Mutating a minibinder against a CopG family protein

The binder covered an exposed strand edge, a neighbouring helix and the surrounding loops of its target, a CopG family DNA-binding protein from Photobacterium aphoticum. No binding was measured, and every structure and outcome described here was computed.

Target sequence: MFFSIGIESPKSDNDAYGIAVPALCVGHYGCFSAADSLADVTRCAQDAISSILMCMVDDQFDIRGLVDAGTLVYQTQEDYAHCDTWLMVEVDLSGYLAG

Starting minibinder: MVKQVSLEELIESGLYEPAAVNRIARILEELNAEDFEIYVDEDSLTIILRDGEEVKFFVKPRRRKKQ

Modelled complex:
């Protein structure tokens, strides 16, 4: 499955890159990560997605119902207006569905 | 290590993405949560409601503490 991630560039030397995963901000869940460099963003996003997917499976939440609306939809939403860059990352759901 | 925090402490820390903090506040308001506990462990945040329901976030601090 592909997930949209919103990236906010740091405002100061003390800030990391902010990462939001809107498709996992559903129900009683949220998924927000951070990376020290732009090169680490994809890896950090995939780790965060995997962690929330594991929580969802443990709770018997049906991950087959997850939908990514696409970056163009999310970037218009107020909650993600601070994100200056959007990209898609892939995380394989098959390992979580077998459980 | 797991640490119990208040919503006010979470907000005042300034460590987390505002969208994450705002979503937490919105969820608690929608649930009319009166009694809840917030637990933070490294990259996870769990809110335990009075009826045992859980709100689960992956939320990594975006701001570094001052040196």
């Amino acid at each position: 499955m592909f997930f949209s991630i919103g990236i906010e560039s740091p405002k100061s030397d003390n800030d990391a890159y902010g990462i939001a995963v809107p498709a996992l901000c559903v129900g009683h869940y949220g998924c927000f990560s951070a990376a020290d460099s732009l090169a680490d963003v994809t890896r950090c996003a995939q780790d965060a997605i995997s962690s929330i997917l594991m929580c969802m499976v443990d709770d018997q939440f049906d991950i087959r119902g997850l939908v990514d609306a696409g970056t163009l939809v999310y970037q218009t939403q107020e909650d993600y207006a601070h994100c200056d860059t959007w990209l898609m990352v892939e995380v394989d759901l098959s390992g979580y569905l077998a459980g | 290590m797991v640490k119990q925090v208040s919503l006010e402490e979470l907000i005042e820390s300034g460590l987390y993405e505002p969208a994450a903090v705002n979503r937490i506040a919105r969820i608690l308001e929608e649930l009319n949560a009166e009694d809840f506990e917030i637990y933070v462990d490294e990259d996870s945040l769990t809110i335990i409601l009075r009826d045992g329901e859980e709100v689960k976030f992956f939320v990594k601090p975006r701001r570094r503490k001052k040196q």

The binder's third strand paired with the target around Gly30 and Phe32, its second helix lay over Phe32, and its basic tail reached Glu8 and Asp15. Below, mutated residues are the binder's, and the residues they contact are the target's.

1. The first mutant had methionine in place of Glu53, a third-strand residue resting against His28. Predicted affinity was essentially unchanged, and the starting design was kept. Methionine also lay against His28, suggesting that this contact did not need a charge.

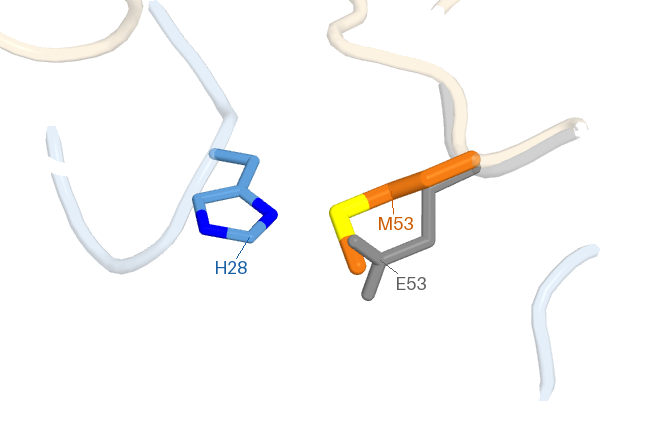
Methionine in place of Glu53 beside His28, with the old side chain gray, the new one orange and target residues blue. In every panel, a dashed line is a polar contact in that particular model; only those that persist from model to model count as bonds in the text.

2. Lysine went in place of Phe58, which paired with the backbone of Gly30 and Phe32 and touched Cys31, Ser33, Ala48, Ser51 and Ile52. Predicted affinity fell. The pairing survived, but the Cys31 and Ser33 contacts did not, and a charged, flexible chain probably suited this largely nonpolar site poorly.

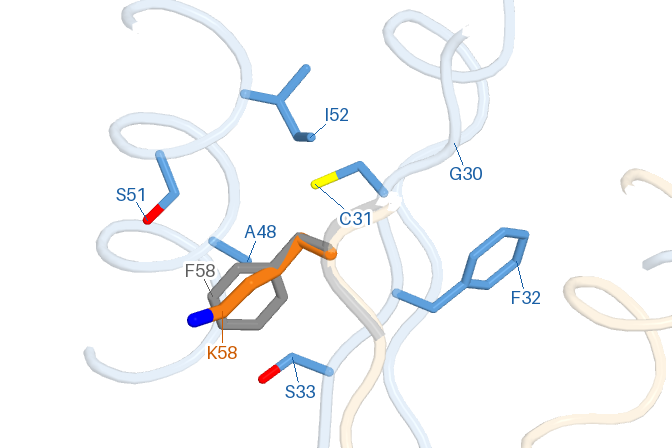
Lysine in place of Phe58, with Gly30, Phe32, Ala48, Ser51 and Ile52.

3. Phenylalanine went in place of both Val59, which grazed Phe32, and Arg62, which formed a salt bridge with Glu8 and hydrogen bonds to the backbone of Glu8, Ser9 and Ala16. The pair lowered predicted affinity. Phe59 gained a backbone bond to Phe32, while Phe62 kept only the main-chain bond to Ala16 and contact with Gly18. Losing arginine's polar network was a plausible cause, though neither mutation was tested alone.

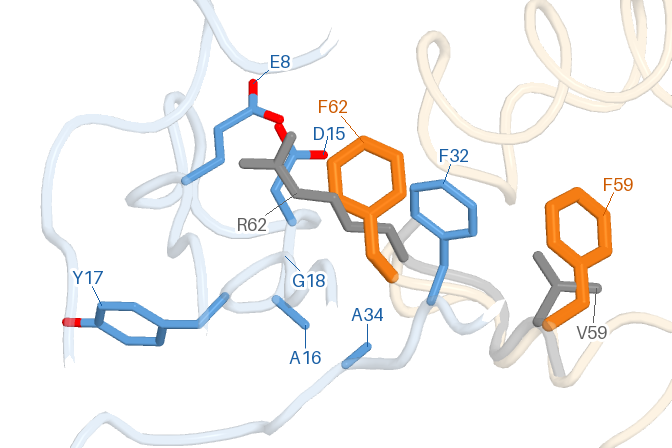
Phenylalanine in place of Val59 and Arg62, with Glu8, Ala16, Gly18 and Phe32.

4. The next mutant had valine in place of Arg23, a second-helix residue that hydrogen-bonded to the backbone of Cys25, Gly27 and Tyr29. Predicted affinity rose, making this the best design so far. Valine nestled against Cys25, Phe32, Asp79 and Tyr80, and the binder's Glu17 gained a hydrogen bond to the backbone of Ile19. A compact nonpolar side chain seemingly let the helix seat better.

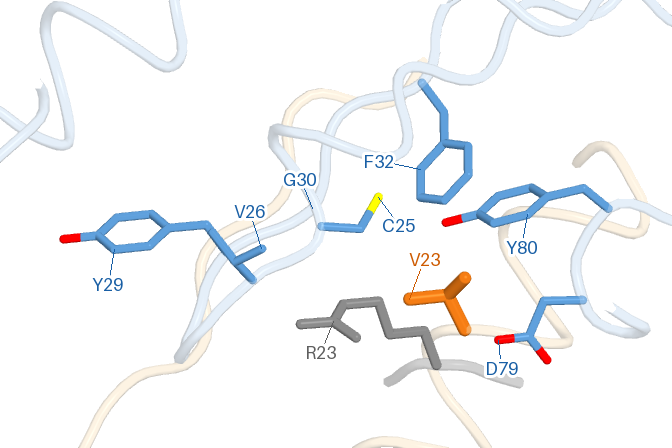
Valine in place of Arg23, with Cys25, Phe32, Asp79 and Tyr80.

5. With Val23 carried forward, glutamate was tried in place of Ala20, which sat on Phe32 from the same helix. Predicted affinity fell sharply. Glutamate still touched Phe32, but the binder's Glu17 lost Gly18 and Ile19 and lay near the like-charged Glu8. The larger, charged side chain probably disturbed a close fit.

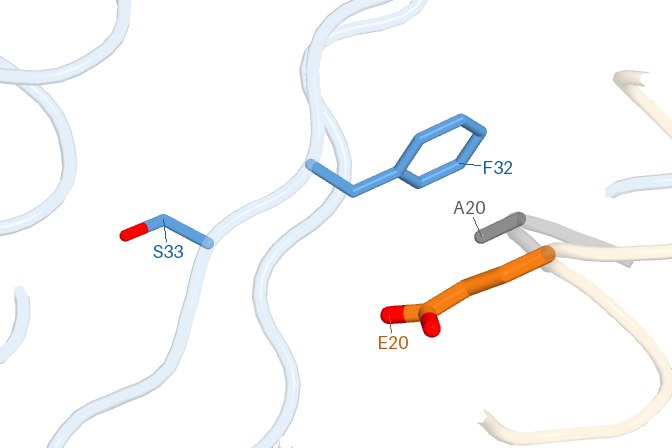
Glutamate in place of Ala20, with Phe32 and Ser33.

6. Serine went in place of Val55, a third-strand residue leaning on His28. The result was a large fall in predicted affinity. Serine still reached His28, but farther away the binder's Asn22 lost its hydrogen bond to Asp79. Valine favors strand structure and may have helped hold the binder in position.

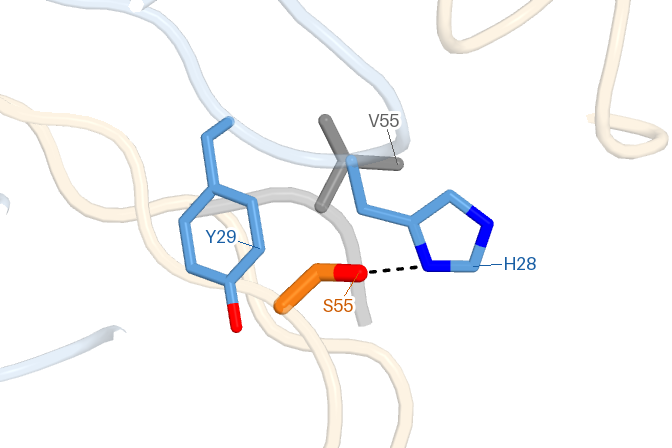
Serine in place of Val55, with His28 and Tyr29.

7. Histidine was put in place of Phe58, which now lay against Ala48, Ser51 and Ile52 while pairing with the target's strand. Predicted affinity rose, and this became the best design so far. Histidine kept those contacts and added a hydrogen bond to the backbone of Phe32, so a ring that also offered a polar group appeared to suit the site.

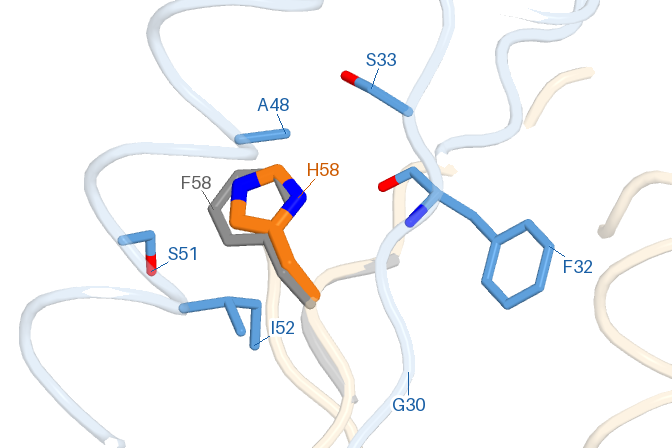
Histidine in place of Phe58, with Gly30, Phe32, Ala48, Ser51 and Ile52.

8. On the design carrying Val23 and His58, lysine went in place of Ala20, still seated on Phe32. Predicted affinity dropped steeply. Lysine gained a hydrogen bond to the backbone of Ser33, but the binder's Glu17 lost Ile19 and Phe32. Since both charges had fared badly here, the likelier problem was bulk or the burial of any charge.

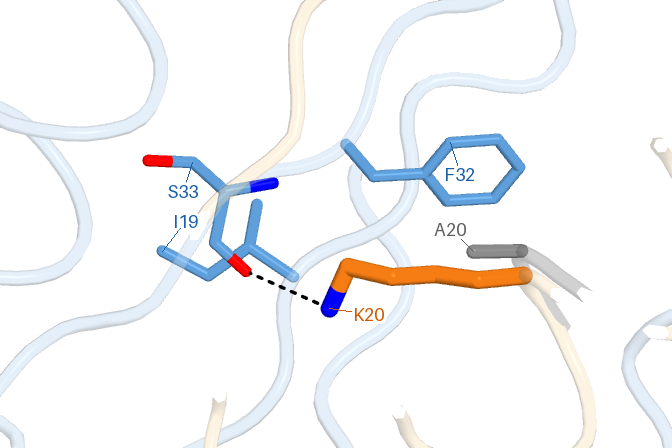
Lysine in place of Ala20, with Ile19, Phe32 and Ser33.

9. This mutant had lysine in place of Leu49, a second-strand residue that only brushed His28. Predicted affinity fell. Lysine made no lasting contact with the target, and so small a change hardly explained the result; leucine may have supported the binder's own fold.

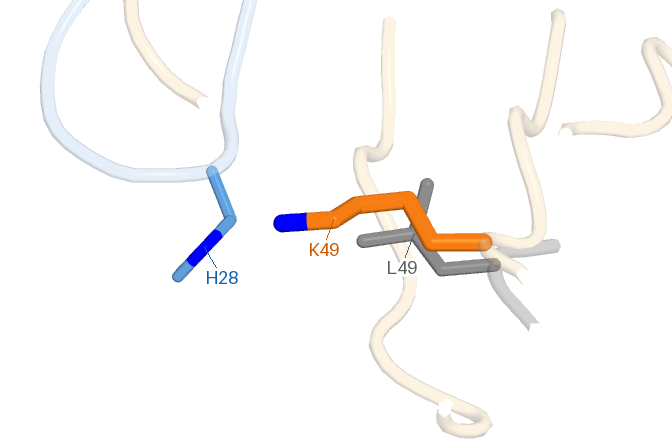
Lysine in place of Leu49, near His28.

10. Two loop mutations came together: isoleucine in place of Glu17, which touched Gly18, Ile19 and Phe32 and bonded to the Ile19 backbone, and valine in place of Lys60, which touched Ser33. Predicted affinity rose, and both were carried into the best design so far. Ile17 lay against Gly18 and Phe32, and Val60 against Ser33 and Ala34. Nonpolar contact and removal of an acid near Glu8 could both have helped, but the credit could not be divided.

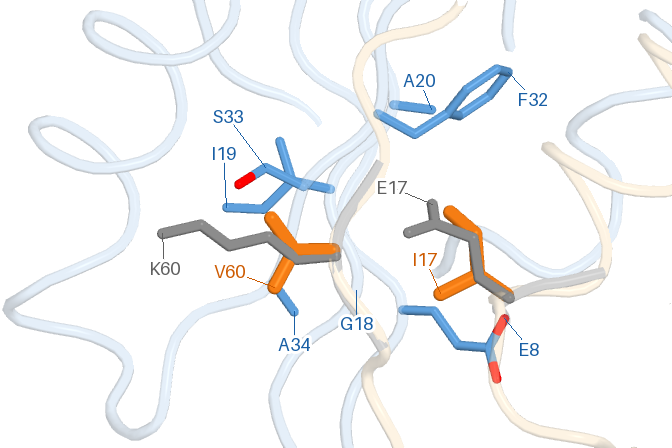
Isoleucine in place of Glu17 and valine in place of Lys60, with Gly18, Phe32, Ser33 and Ala34.

11. Isoleucine was tried in place of His58, which touched the target's helix and bonded to the Phe32 backbone. Down went predicted affinity. Isoleucine preserved the strand pairing and helix contacts but could not supply the side-chain hydrogen bond, which supported the idea that this bond mattered.

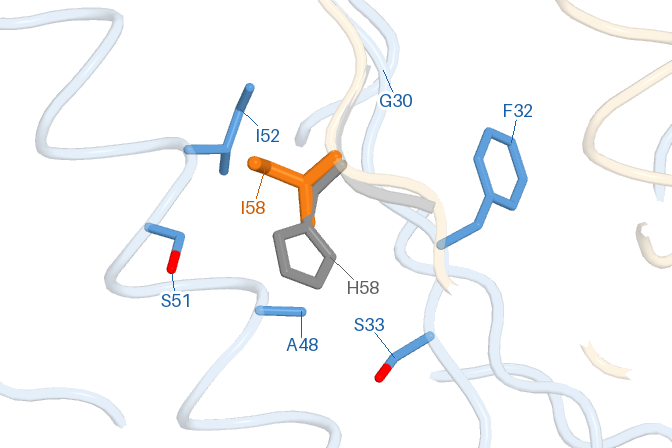
Isoleucine in place of His58, with Phe32, Ala48, Ser51 and Ile52.

12. The second helix received glutamate in place of Ala19, which touched Phe32 and Tyr80, and isoleucine in place of Asn22, which bonded to the Asp79 backbone. Predicted affinity fell a long way. Glu19 left Phe32, bonded to the backbone of His82 and Cys83, and sat near Glu8, while Ile22 touched Asp79 without a hydrogen bond. Charge repulsion and the lost contacts may each have contributed.

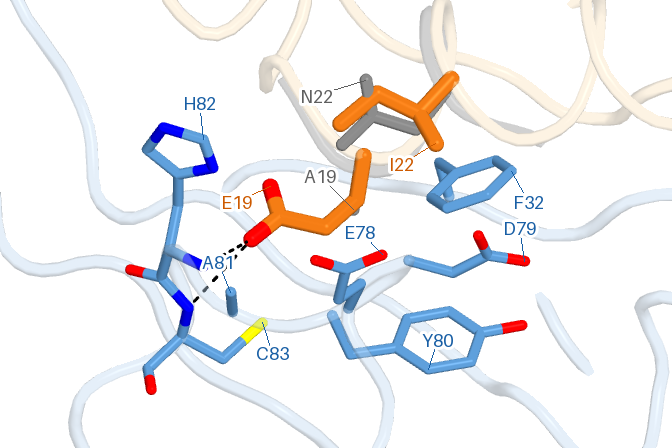
Glutamate in place of Ala19 and isoleucine in place of Asn22, with Phe32, Asp79, Tyr80, His82 and Cys83.

13. In the tail, phenylalanine went in place of Arg63, the salt-bridge partner of Asp15. This lowered predicted affinity. The ring only skimmed Asn14 and Asp15, apparently a poor exchange for a charge pair on an acidic loop.

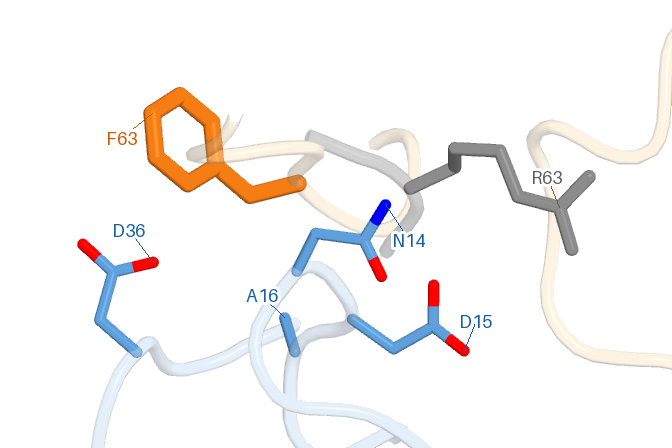
Phenylalanine in place of Arg63, with Asn14 and Asp15.

14. Glutamine went in place of Arg62, which formed a salt bridge with Glu8, touched Asp15 and paired with the Ala16 backbone. Predicted affinity fell. Glutamine bonded to the backbone of Glu8 and Ala16, but neutral hydrogen bonds seemingly could not make up for the positive charge.

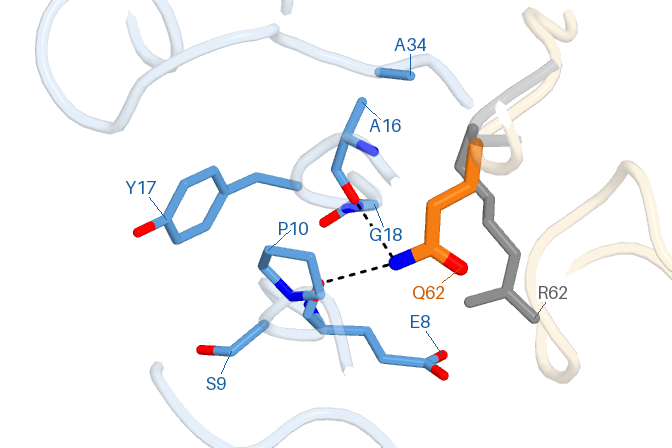
Glutamine in place of Arg62, with Glu8, Ala16 and Gly18.

15. Proline was put in place of Val59, which now rested on Phe32 just beyond the third strand. The fall in predicted affinity was large. Proline touched Ala48 instead, and the binder's His58 and Val60 lost Ser51 and Ser33, respectively. Its rigid ring probably bent the chain beside the paired strand.

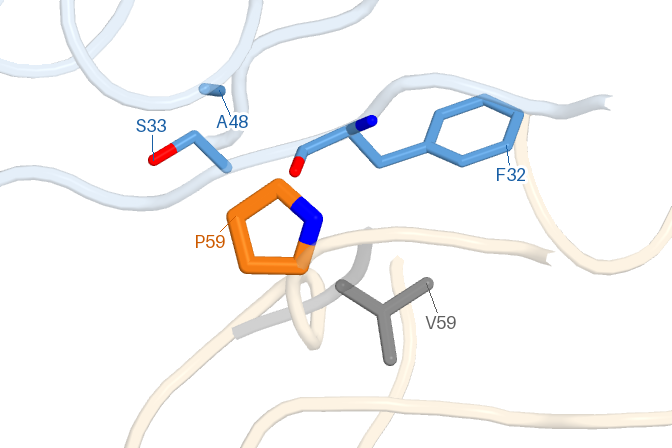
Proline in place of Val59, with Phe32, Ser33 and Ala48.

16. This mutant had tyrosine in place of Asn22, which touched Asp79 and bonded to its backbone. Predicted affinity held about level, and asparagine was retained. Tyrosine lay against Asp79 without the hydrogen bond, so losing that bond alone probably did not explain mutant 12.

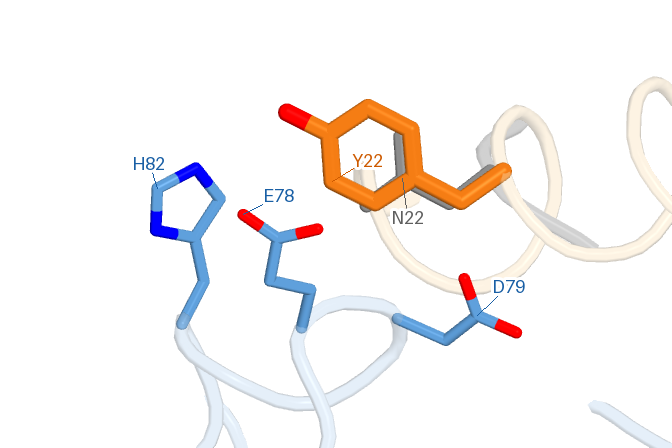
Tyrosine in place of Asn22, with Glu78, Asp79 and His82.

17. Glutamate in place of Ala19, which touched Phe32 and Tyr80, was combined with glutamine in place of Val23, which touched those two along with Cys25 and Asp79. Predicted affinity barely moved, and neither mutation was kept. Glu19 was again near Glu8 but this time stayed on Phe32, while Gln23 touched only Phe32. The contacts did not explain this tolerance, but the effect of Glu19 seemed to depend on its neighbours.

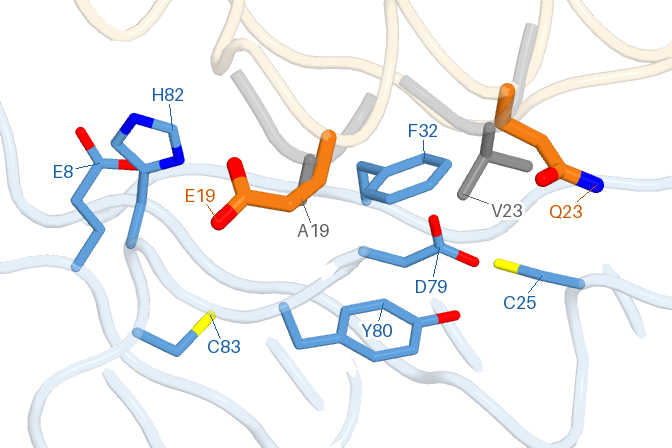
Glutamate in place of Ala19 and glutamine in place of Val23, with Glu8, Cys25, Phe32 and Tyr80.

18. Proline went in place of Ile17, which touched Gly18 and Phe32, and lysine in place of Pro18, which began the second helix against Glu8 and His82. Together they lowered predicted affinity. Pro17 lost Phe32, Lys18 added a backbone hydrogen bond to Glu8, and the binder's Arg64 lost its bond to Asn14. Shifting the proline may have reshaped the entry to the helix, though the mutations were not separated.

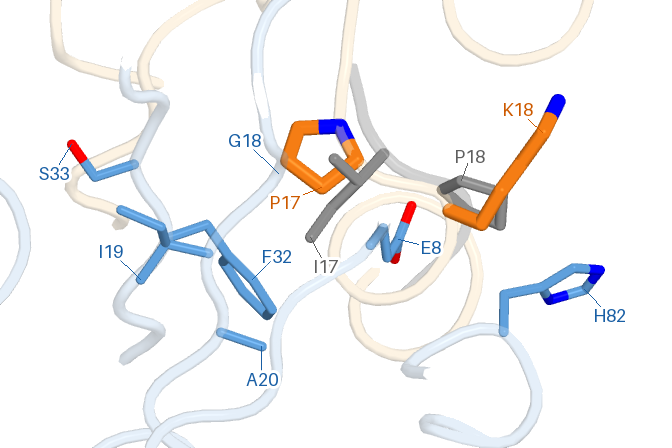
Proline in place of Ile17 and lysine in place of Pro18, with Glu8, Gly18, Phe32 and His82.

19. Isoleucine was tried in place of Val59, which lay on Phe32. Predicted affinity stayed much the same, and valine remained. Isoleucine made the same contact, as might be expected of a similar branched side chain.

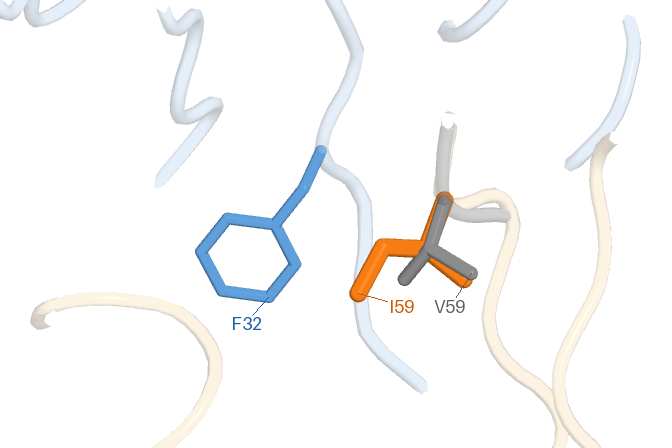
Isoleucine in place of Val59, beside Phe32.

The best design overall was mutant 10, carrying Ile17, Val23, His58 and Val60. Its predicted affinity was far above that of the starting design, and its interface was modelled with confidence.

Final sequence: MVKQVSLEELIESGLYIPAAVNVIARILEELNAEDFEIYVDEDSLTIILRDGEEVKFHVVPRRRKKQ

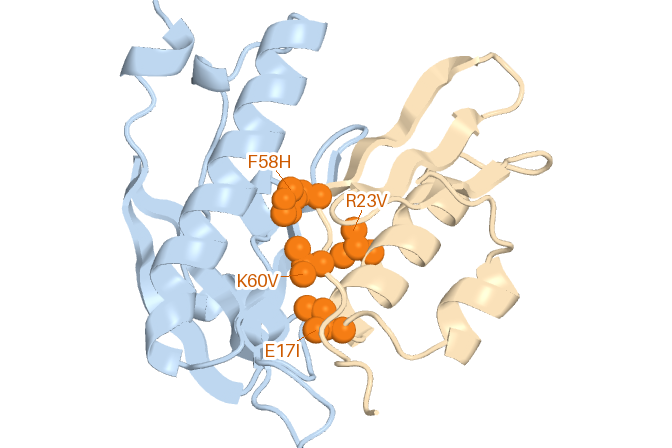
The final complex, with the target pale blue, the binder pale orange and side chains that differ from the start as orange spheres.

The predictions favored a binder strand paired along the target's Gly30 and Phe32, with valine rather than serine at binder position 55, histidine at 58 to add a hydrogen bond, and valine or isoleucine at 59. Around the target's Phe32 they favored compact, uncharged binder side chains: alanine at 20, valine rather than arginine at 23, and Ile17 together with Val60 beside Ser33 and Ala34. The target's acidic Glu8 and Asp15 were best met by arginines at binder positions 62 and 63, while positions 22 and 53 allowed some variation. The predictions argued against long charged side chains at 20, lysine at 49 or 58, proline at 59, and removing either of those two arginines.